# Side-chain replacements in a nanobody against a Bacillota phosphatase

The target is a low molecular weight protein-tyrosine-phosphatase from Bacillota.

Target sequence: MTKILFVCHGNICRSPMAEFVMKDLVKKAGLESEFLIESAATSTEEIGNPVYPPARRKLAEHGIDCAGKTARQLRNEDYERYDLLIGMDRANLRNMHRICGGDFDGKLHLLMEFTDRPGDVA

Starting nanobody, numbered sequentially along the chain: QVQLVETGGGLVQPGGSLRLSCAASGFSLGGGLVGWARQVPGKGLEWVSYILFRGPAKYQDSVKGRFTISRDNAKSTVYLQMNSLKPEDTAVYYCATLIMNIEEGTVSESWGQGTQVTVSS

Predicted structure:
Amino acid sequence: MTKILFVCHGNICRSPMAEFVMKDLVKKAGLESEFLIESAATSTEEIGNPVYPPARRKLAEHGIDCAGKTARQLRNEDYERYDLLIGMDRANLRNMHRICGGDFDGKLHLLMEFTDRPGDVA
Amino acid sequence: QVQLVETGGGLVQPGGSLRLSCAASGFSLGGGLVGWARQVPGKGLEWVSYILFRGPAKYQDSVKGRFTISRDNAKSTVYLQMNSLKPEDTAVYYCATLIMNIEEGTVSESWGQGTQVTVSS
């Protein structure tokens, strides 16, 4: 089982979108049992709040249900619990390094590291 | 809406090798899963090998050490090198992609038409 934590500032928009779209991908691939996929925030601003309504609406348009998801804070303990911790931007990544106390096992990544890009970079 | 075309199937004796190719016309967007699944006669569709994002290749236990998946992003092509082929590897082999777009909240699933691999004396 591969354990993945997506991380953004508030955990109400970008990282829940990543979490639930990836959950849908592994479901469509028949690989749900191979992955644990969750998300968390680098800040406390939105703790306990649900996914941002426009984001929830967009997911629902494609049959993806995120009901029950509430924002939670990234903790130092998450470093050991997950195999990969993936920030949505460079500020997320900096804060992940701070909260986790470093990255001795090479688990902290930026989302762009895992995606293919079409064509050449201009 | 990647269009996928498999080539390289055929008839081979036990112990032989084949290299499957999957050419993607168009281009993958965002990230996701690319891989090979097979339809063994009398059984359901099963993953043989896949790569999720740029992670390590994953393999079905029955093919570990014999099959190798690779990709050439410059050519938009995915390969499956199949060595030490056995009669139980006889199947139709399909290339597939599942590409997510996080901003749009979508997963796009594409499958090729398949290529027959037959391992027989």
């Amino acid at each position: 089982m591969t354990k993945i934590l997506f991380v953004c500032h508030g955990n109400i928009c970008r990282s829940p979108m990543a979490e639930f779209v990836m959950k849908d991908l592994v479901k469509k691939a028949g690989l749900e049992s191979e992955f644990l996929i969750e998300s968390a925030a680098t800040s406390t601003e939105e703790i306990g709040n649900p996914v941002y309504p426009p984001a929830r609406r967009k997911l629902a348009e494609h049959g993806i249900d995120c009901a029950g998801k509430t924002a939670r804070q990234l903790r130092n303990e998450d470093y050991e619990r997950y195999d990969l911790l993936i920030g949505m931007d460079r500020a997320n990544l900096r804060n992940m390094h701070r909260i986790c106390g470093g990255d001795f096992d090479g688990k902290l990544h930026l989302l762009m590291e895992f995606t293919d890009r079409p064509g050449d970079v201009a | 809406q990647v269009q996928l075309v498999e080539t390289g199937g055929g008839l081979v004796q036990p112990g032989g090798s084949l290299r499957l190719s999957c050419a993607a016309s168009g281009f993958s967007l965002g990230g996701g899963l690319v891989g090979w699944a097979r339809q063994v006669p009398g059984k359901g569709l099963e993953w043989v090998s896949y790569i999720l994002f740029r992670g390590p290749a994953k393999y079905q236990d029955s093919v570990k050490g014999r099959f190798t998946i690779s990709r050439d992003n410059a050519k938009s092509t995915v390969y499956l090198q199949m060595n030490s082929l056995k009669p139980e590897d006889t199947a139709v082999y399909y290339c597939a992609t599942l590409i997510m777009n996080i901003e749009e909240g979508t997963v796009s699933e594409s499958w090729g038409q398949g290529t027959q691999v037959t391992v027989s004396s």

All structures and binding outcomes here are computed, with no affinity measurements behind them.

## 1. T106S/V107I

In the starting design, the first reference, CDR3 residue T106 rests on target H62, and V107 on target V21, D24, L25 and K28. The variant is predicted to bind about as tightly, so the reference stays. S106 keeps H62, while I107 keeps all but K28. These conservative replacements seem to preserve the packing that matters.

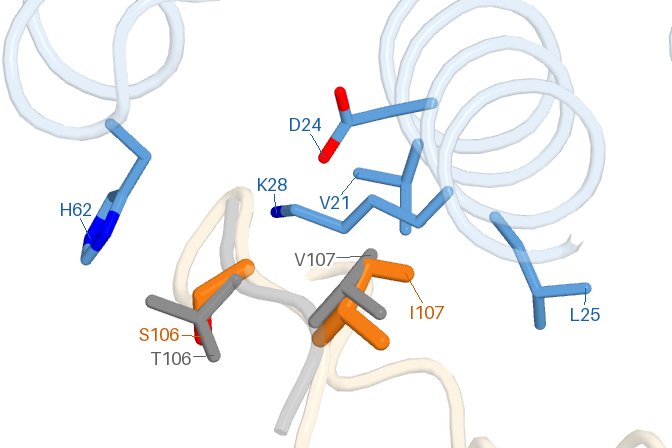
T106S/V107I beside target V21, D24, L25, K28 and H62, with old side chains gray, new ones orange and target residues blue. In every panel, a dashed line is a polar contact in that particular model; only those that persist from model to model count as bonds in the text.

## 2. R54G/G105Y

R54 in CDR2 lies against target F114 and hydrogen-bonds to the target T115 backbone, while G105 in CDR3 grazes target M17, V21, K58, L59, H62 and I64. Predicted binding is far weaker, and both replacements are dropped. Y105 settles against M17, V21 and K58, but G54 hardly reaches F114. Lost cover over F114 or a poorly accommodated tyrosine could be responsible.

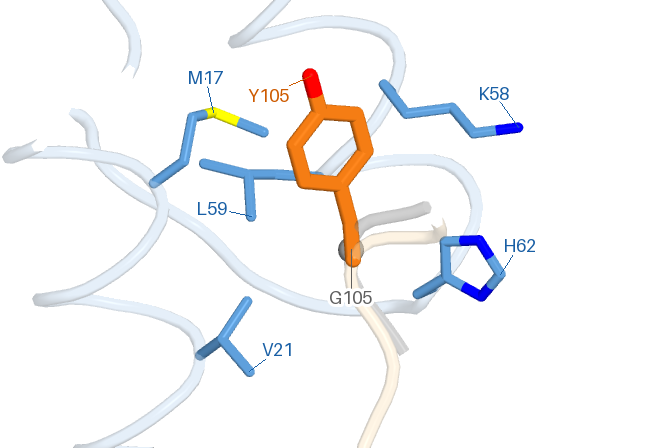
G105Y among target M17, V21, K58, L59 and H62.

## 3. L52Q/T106K

L52 in CDR2 sits against target M22 and F35, and binder T106 against target H62. This variant is predicted to bind much more weakly and is set aside. It yields no reliable pose from which to read contacts. A polar amide facing methionine and phenylalanine is a plausible cost, although the lysine may contribute.

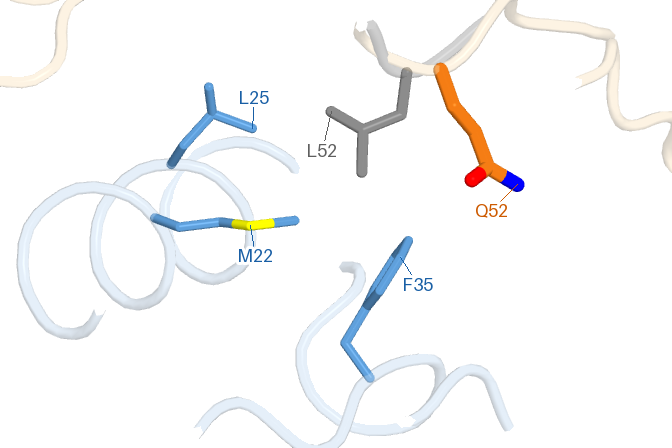
L52Q laid onto the reference pose, with target M22, L25 and F35.

## 4. R54K/V107M

Binder R54 contacts target F114 and the T115 backbone, and binder V107 spans target V21, D24, L25 and K28. Much weaker binding is predicted, leaving the reference in place. K54 retains F114 without the hydrogen bond, M107 reaches only L25 and K28, and binder L98 loses target K28. Unbranched methionine may fit this helix poorly, but its effect cannot be separated from that of the lysine.

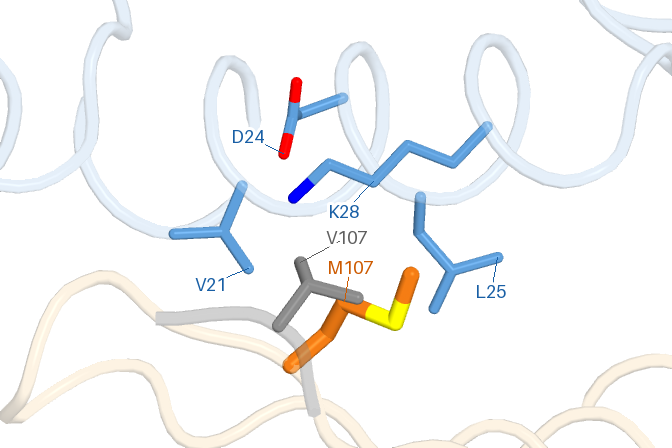
V107M against target V21, D24, L25 and K28.

## 5. G32I/G105V

G32 in CDR1 only brushes target L25, and binder G105 lightly touches the patch around target K58 and H62. The pair is predicted to bind far more weakly and is not kept. I32 meets target M22 and L25, while V105 meets K58, L59 and H62 and hydrogen-bonds to H62 through its backbone. However, binder M100 loses L25 and binder E104 loses its own bond to H62, suggesting that the added bulk displaces neighbours.

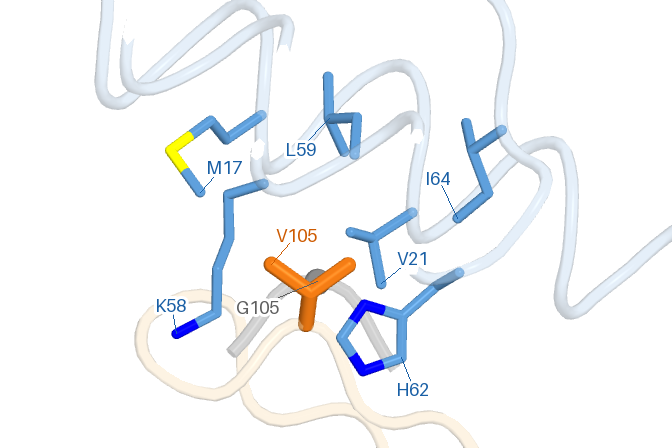
G105V with target M17, V21, K58, L59, H62 and I64.

## 6. G32R/I102Y

Binder G32 skims target L25, and I102 in CDR3 nestles among target M17, A18 and L111. Binding is predicted to be far weaker, so the reference stands. The nanobody adopts a different pose, with Y102 on target D89 and M112, and R32 just reaching target F114, T115 and D116. The original site probably cannot accommodate one or both of these larger, more polar side chains.

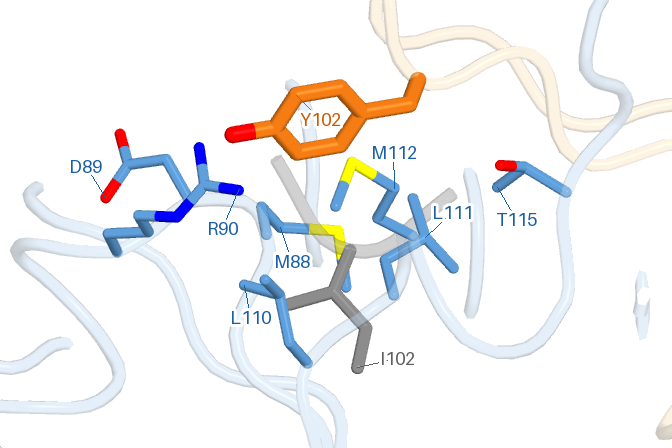
I102Y with the old binder laid onto the new pose, near target D89, L111 and M112.

## 7. L98F/M100P

In CDR3, L98 lies along target L25, K28 and A29, and M100 along target V21, M22 and L25. The variant is predicted to bind more tightly and becomes the reference. F98 keeps the same partners, and P100 keeps M22 and L25. Binder I102 picks up V21, and binder Y50 gains target F35. The aromatic ring may cover the helix more fully, and proline may stiffen the loop in its bound shape, though neither is tested alone.

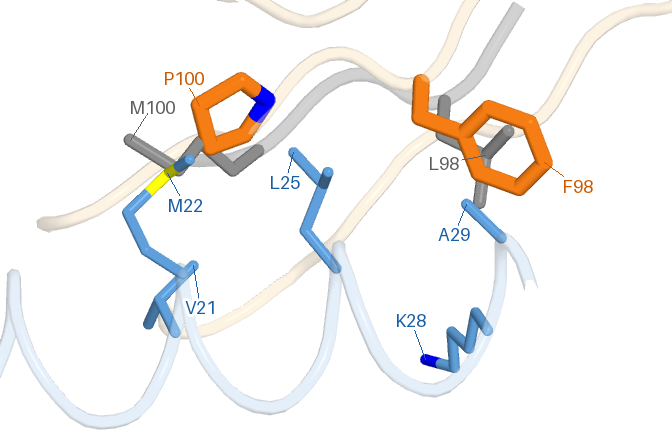
L98F/M100P along target V21, M22, L25, K28 and A29.

## 8. L33N/Y50H

In the new reference, L33 in CDR1 touches target L25 and L31, and Y50 in CDR2 touches target L31 and F35. The prediction is much weaker binding, and the variant is discarded. No dependable pose emerges. Both replacements put more polar groups against a nonpolar surface, where they would likely shed water without finding hydrogen-bond partners.

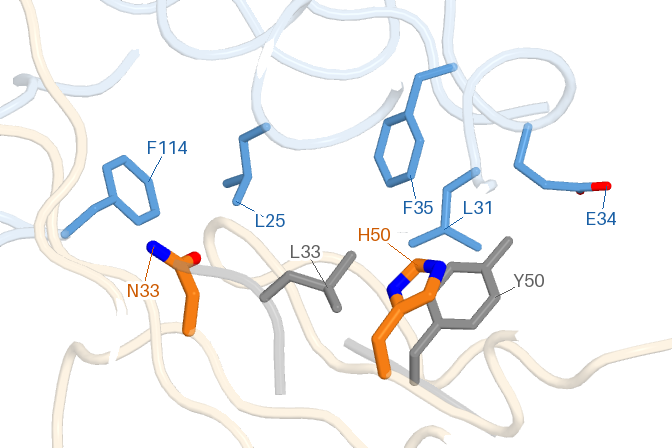
L33N/Y50H with target L25, L31, E34, F35 and F114.

## 9. L33M/E104W

Binder L33 contacts target L25 and L31, while E104 in CDR3 forms a salt bridge with target K58 and a backbone hydrogen bond to target H62. This combination is predicted to bind far more weakly and is not adopted. M33 keeps its partners and adds target A29. W104 retains the backbone bond but cannot form the salt bridge, and a backbone bond between binder G31 and target F114 also disappears. These polar losses may explain the decline.

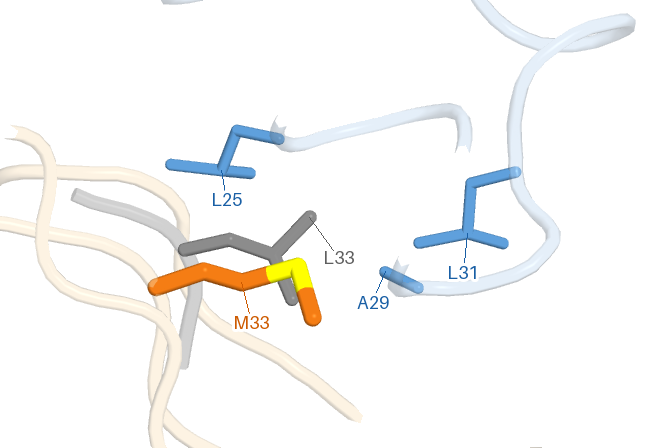
L33M beside target L25, A29 and L31.

## 10. R54V/G55L

Binder R54 now rests on target F114 and hydrogen-bonds to the target E113 backbone, whereas its neighbour G55 has no lasting contact. Tighter binding is predicted, and the variant becomes the reference. V54 touches target H109 and F114, L55 reaches target T2, I4 and L84, and binder F53 also gains L84. Extending nonpolar contact over the target's strands appears to outweigh the lost hydrogen bond.

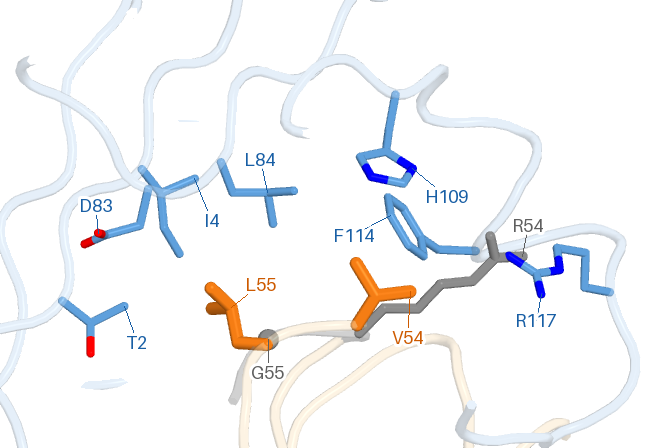
R54V/G55L near target T2, I4, L84, H109 and F114.

## 11. G31A/I51P

G31 in CDR1 shares a backbone-to-backbone hydrogen bond with target F114, and I51 in CDR2 makes no persistent target contact. The variant is predicted to bind much more weakly, so the reference holds. The pose shifts, placing A31 on target T115 and P51 on target L31. Despite a new salt bridge from binder K58 to target E34, binder Y50, L52 and V54 lose target F35, M22 and H109, respectively. Proline may distort the backbone that positions these CDR2 side chains.

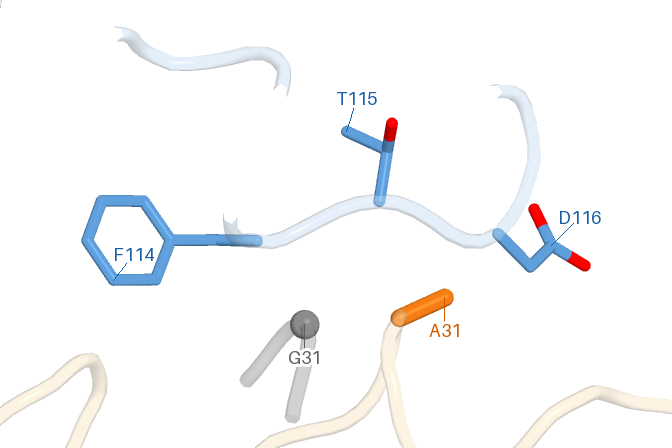
G31A next to target F114, T115 and D116.

## 12. I102M/G105I

Binder I102 contacts target M17, A18, V21 and L111, and binder G105 sits loosely by target M17, V21, K58, L59, H62 and I64. Predicted binding is essentially unchanged, and the reference is retained. M102 adds target F6 and M22, while I105 presses against all of the glycine's neighbours except I64. These gains may be offset by the loss of binder G31's hydrogen bond, E104's salt bridge and T106's contact with target H62. Position 105 evidently can accept some bulk in this setting.

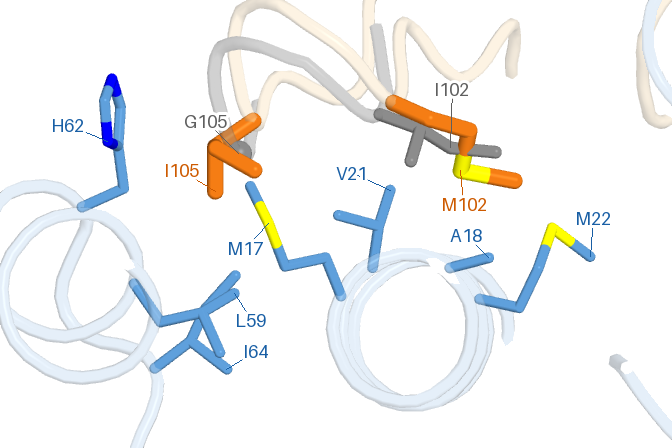
I102M/G105I among target M17, A18, V21, M22, L59 and H62.

## 13. S28L/L29F

Neither S28 nor L29 in CDR1 touches the target consistently. The variant is predicted to bind much like the reference and is not carried forward. L28 only grazes target D116, and F29 still lacks a stable contact, so the larger side chains probably bury little extra target surface.

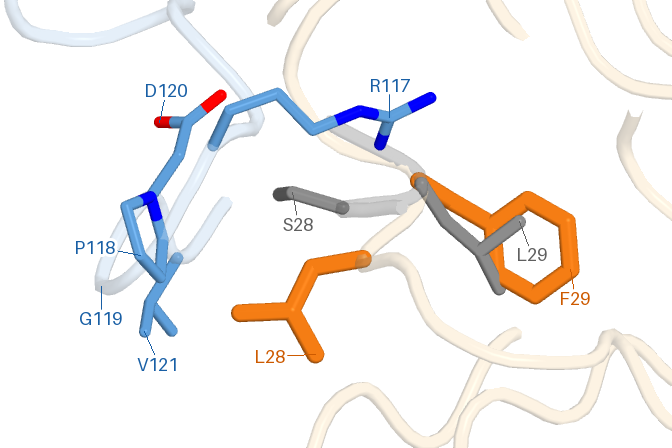
S28L/L29F with target residues R117 to V121.

## 14. G31A/I102V

Binder G31 hydrogen-bonds to the backbone of target F114, and binder I102 contacts target M17, A18, V21 and L111. Little change in binding is predicted, and the reference remains. A31 loses the bond and merely brushes target F114 and T115, while V102 gives up only V21. This tolerance of alanine points to I51P as the likelier cause of the decline in variant 11.

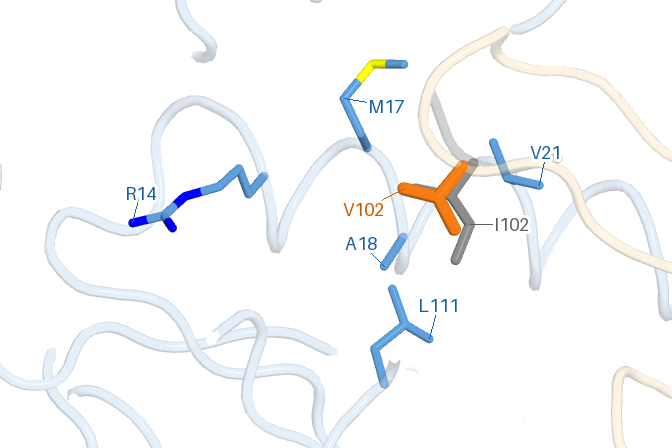
I102V beside target R14, M17, A18, V21 and L111.

## 15. F98Q/V107I

Binder F98 covers target L25, K28 and A29, and binder V107 touches L25 and K28. This variant is predicted to bind more weakly and is not kept. Both positions lose K28, although I107 gains target V21 and D24. Since V107I is tolerated in variant 1, exchanging the aromatic ring for a polar amide is the more probable cost.

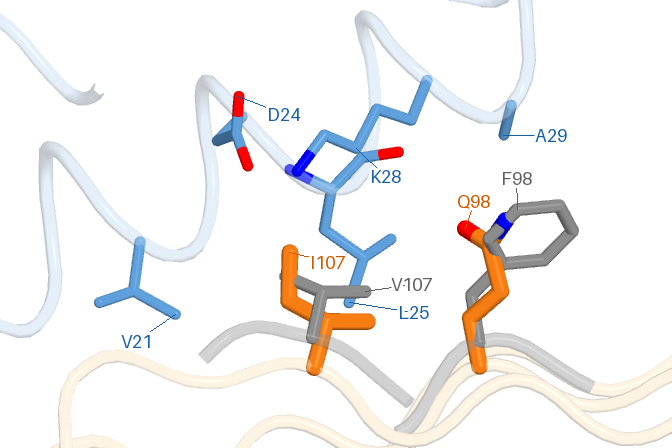
F98Q/V107I along target V21, D24, L25, K28 and A29.

## Final design and what the predictions favor

The best design is variant 10, which carries R54V/G55L/L98F/M100P and is predicted to bind far more tightly than the starting nanobody, with a confidently modelled interface.

Final sequence: QVQLVETGGGLVQPGGSLRLSCAASGFSLGGGLVGWARQVPGKGLEWVSYILFVLPAKYQDSVKGRFTISRDNAKSTVYLQMNSLKPEDTAVYYCATFIPNIEEGTVSESWGQGTQVTVSS

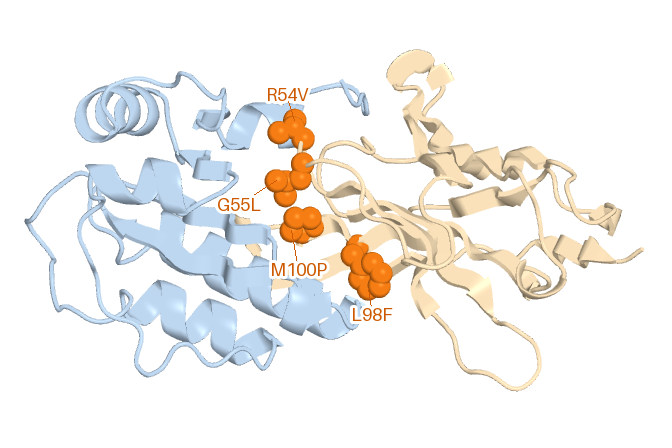
The final complex, with the target pale blue, the binder pale orange and the side chains of R54V/G55L/L98F/M100P as orange spheres.

The predictions favor a largely nonpolar binder face. Along the target helix from M17 to A29, they favor an aromatic residue at binder position 98 paired with proline at 100, a modest nonpolar side chain at 102, and valine or isoleucine at 107. Binder L33, W47, Y50, L52 and F53 supply aliphatic and aromatic cover for target M22, L25, L31, F35 and F114, and the aliphatic pair V54 and L55 extends it across the strands. An acidic residue at binder position 104 suits target K58, although its salt bridge can apparently be traded for packing.

The changes to avoid, each seen only alongside another replacement, are polar residues at binder positions 33, 50, 52 and 98, bulk at 32, proline at 51, glycine or lysine at 54, and large aromatic rings at 102, 104 and 105. Added contacts appear to help only when the surrounding interface stays largely intact.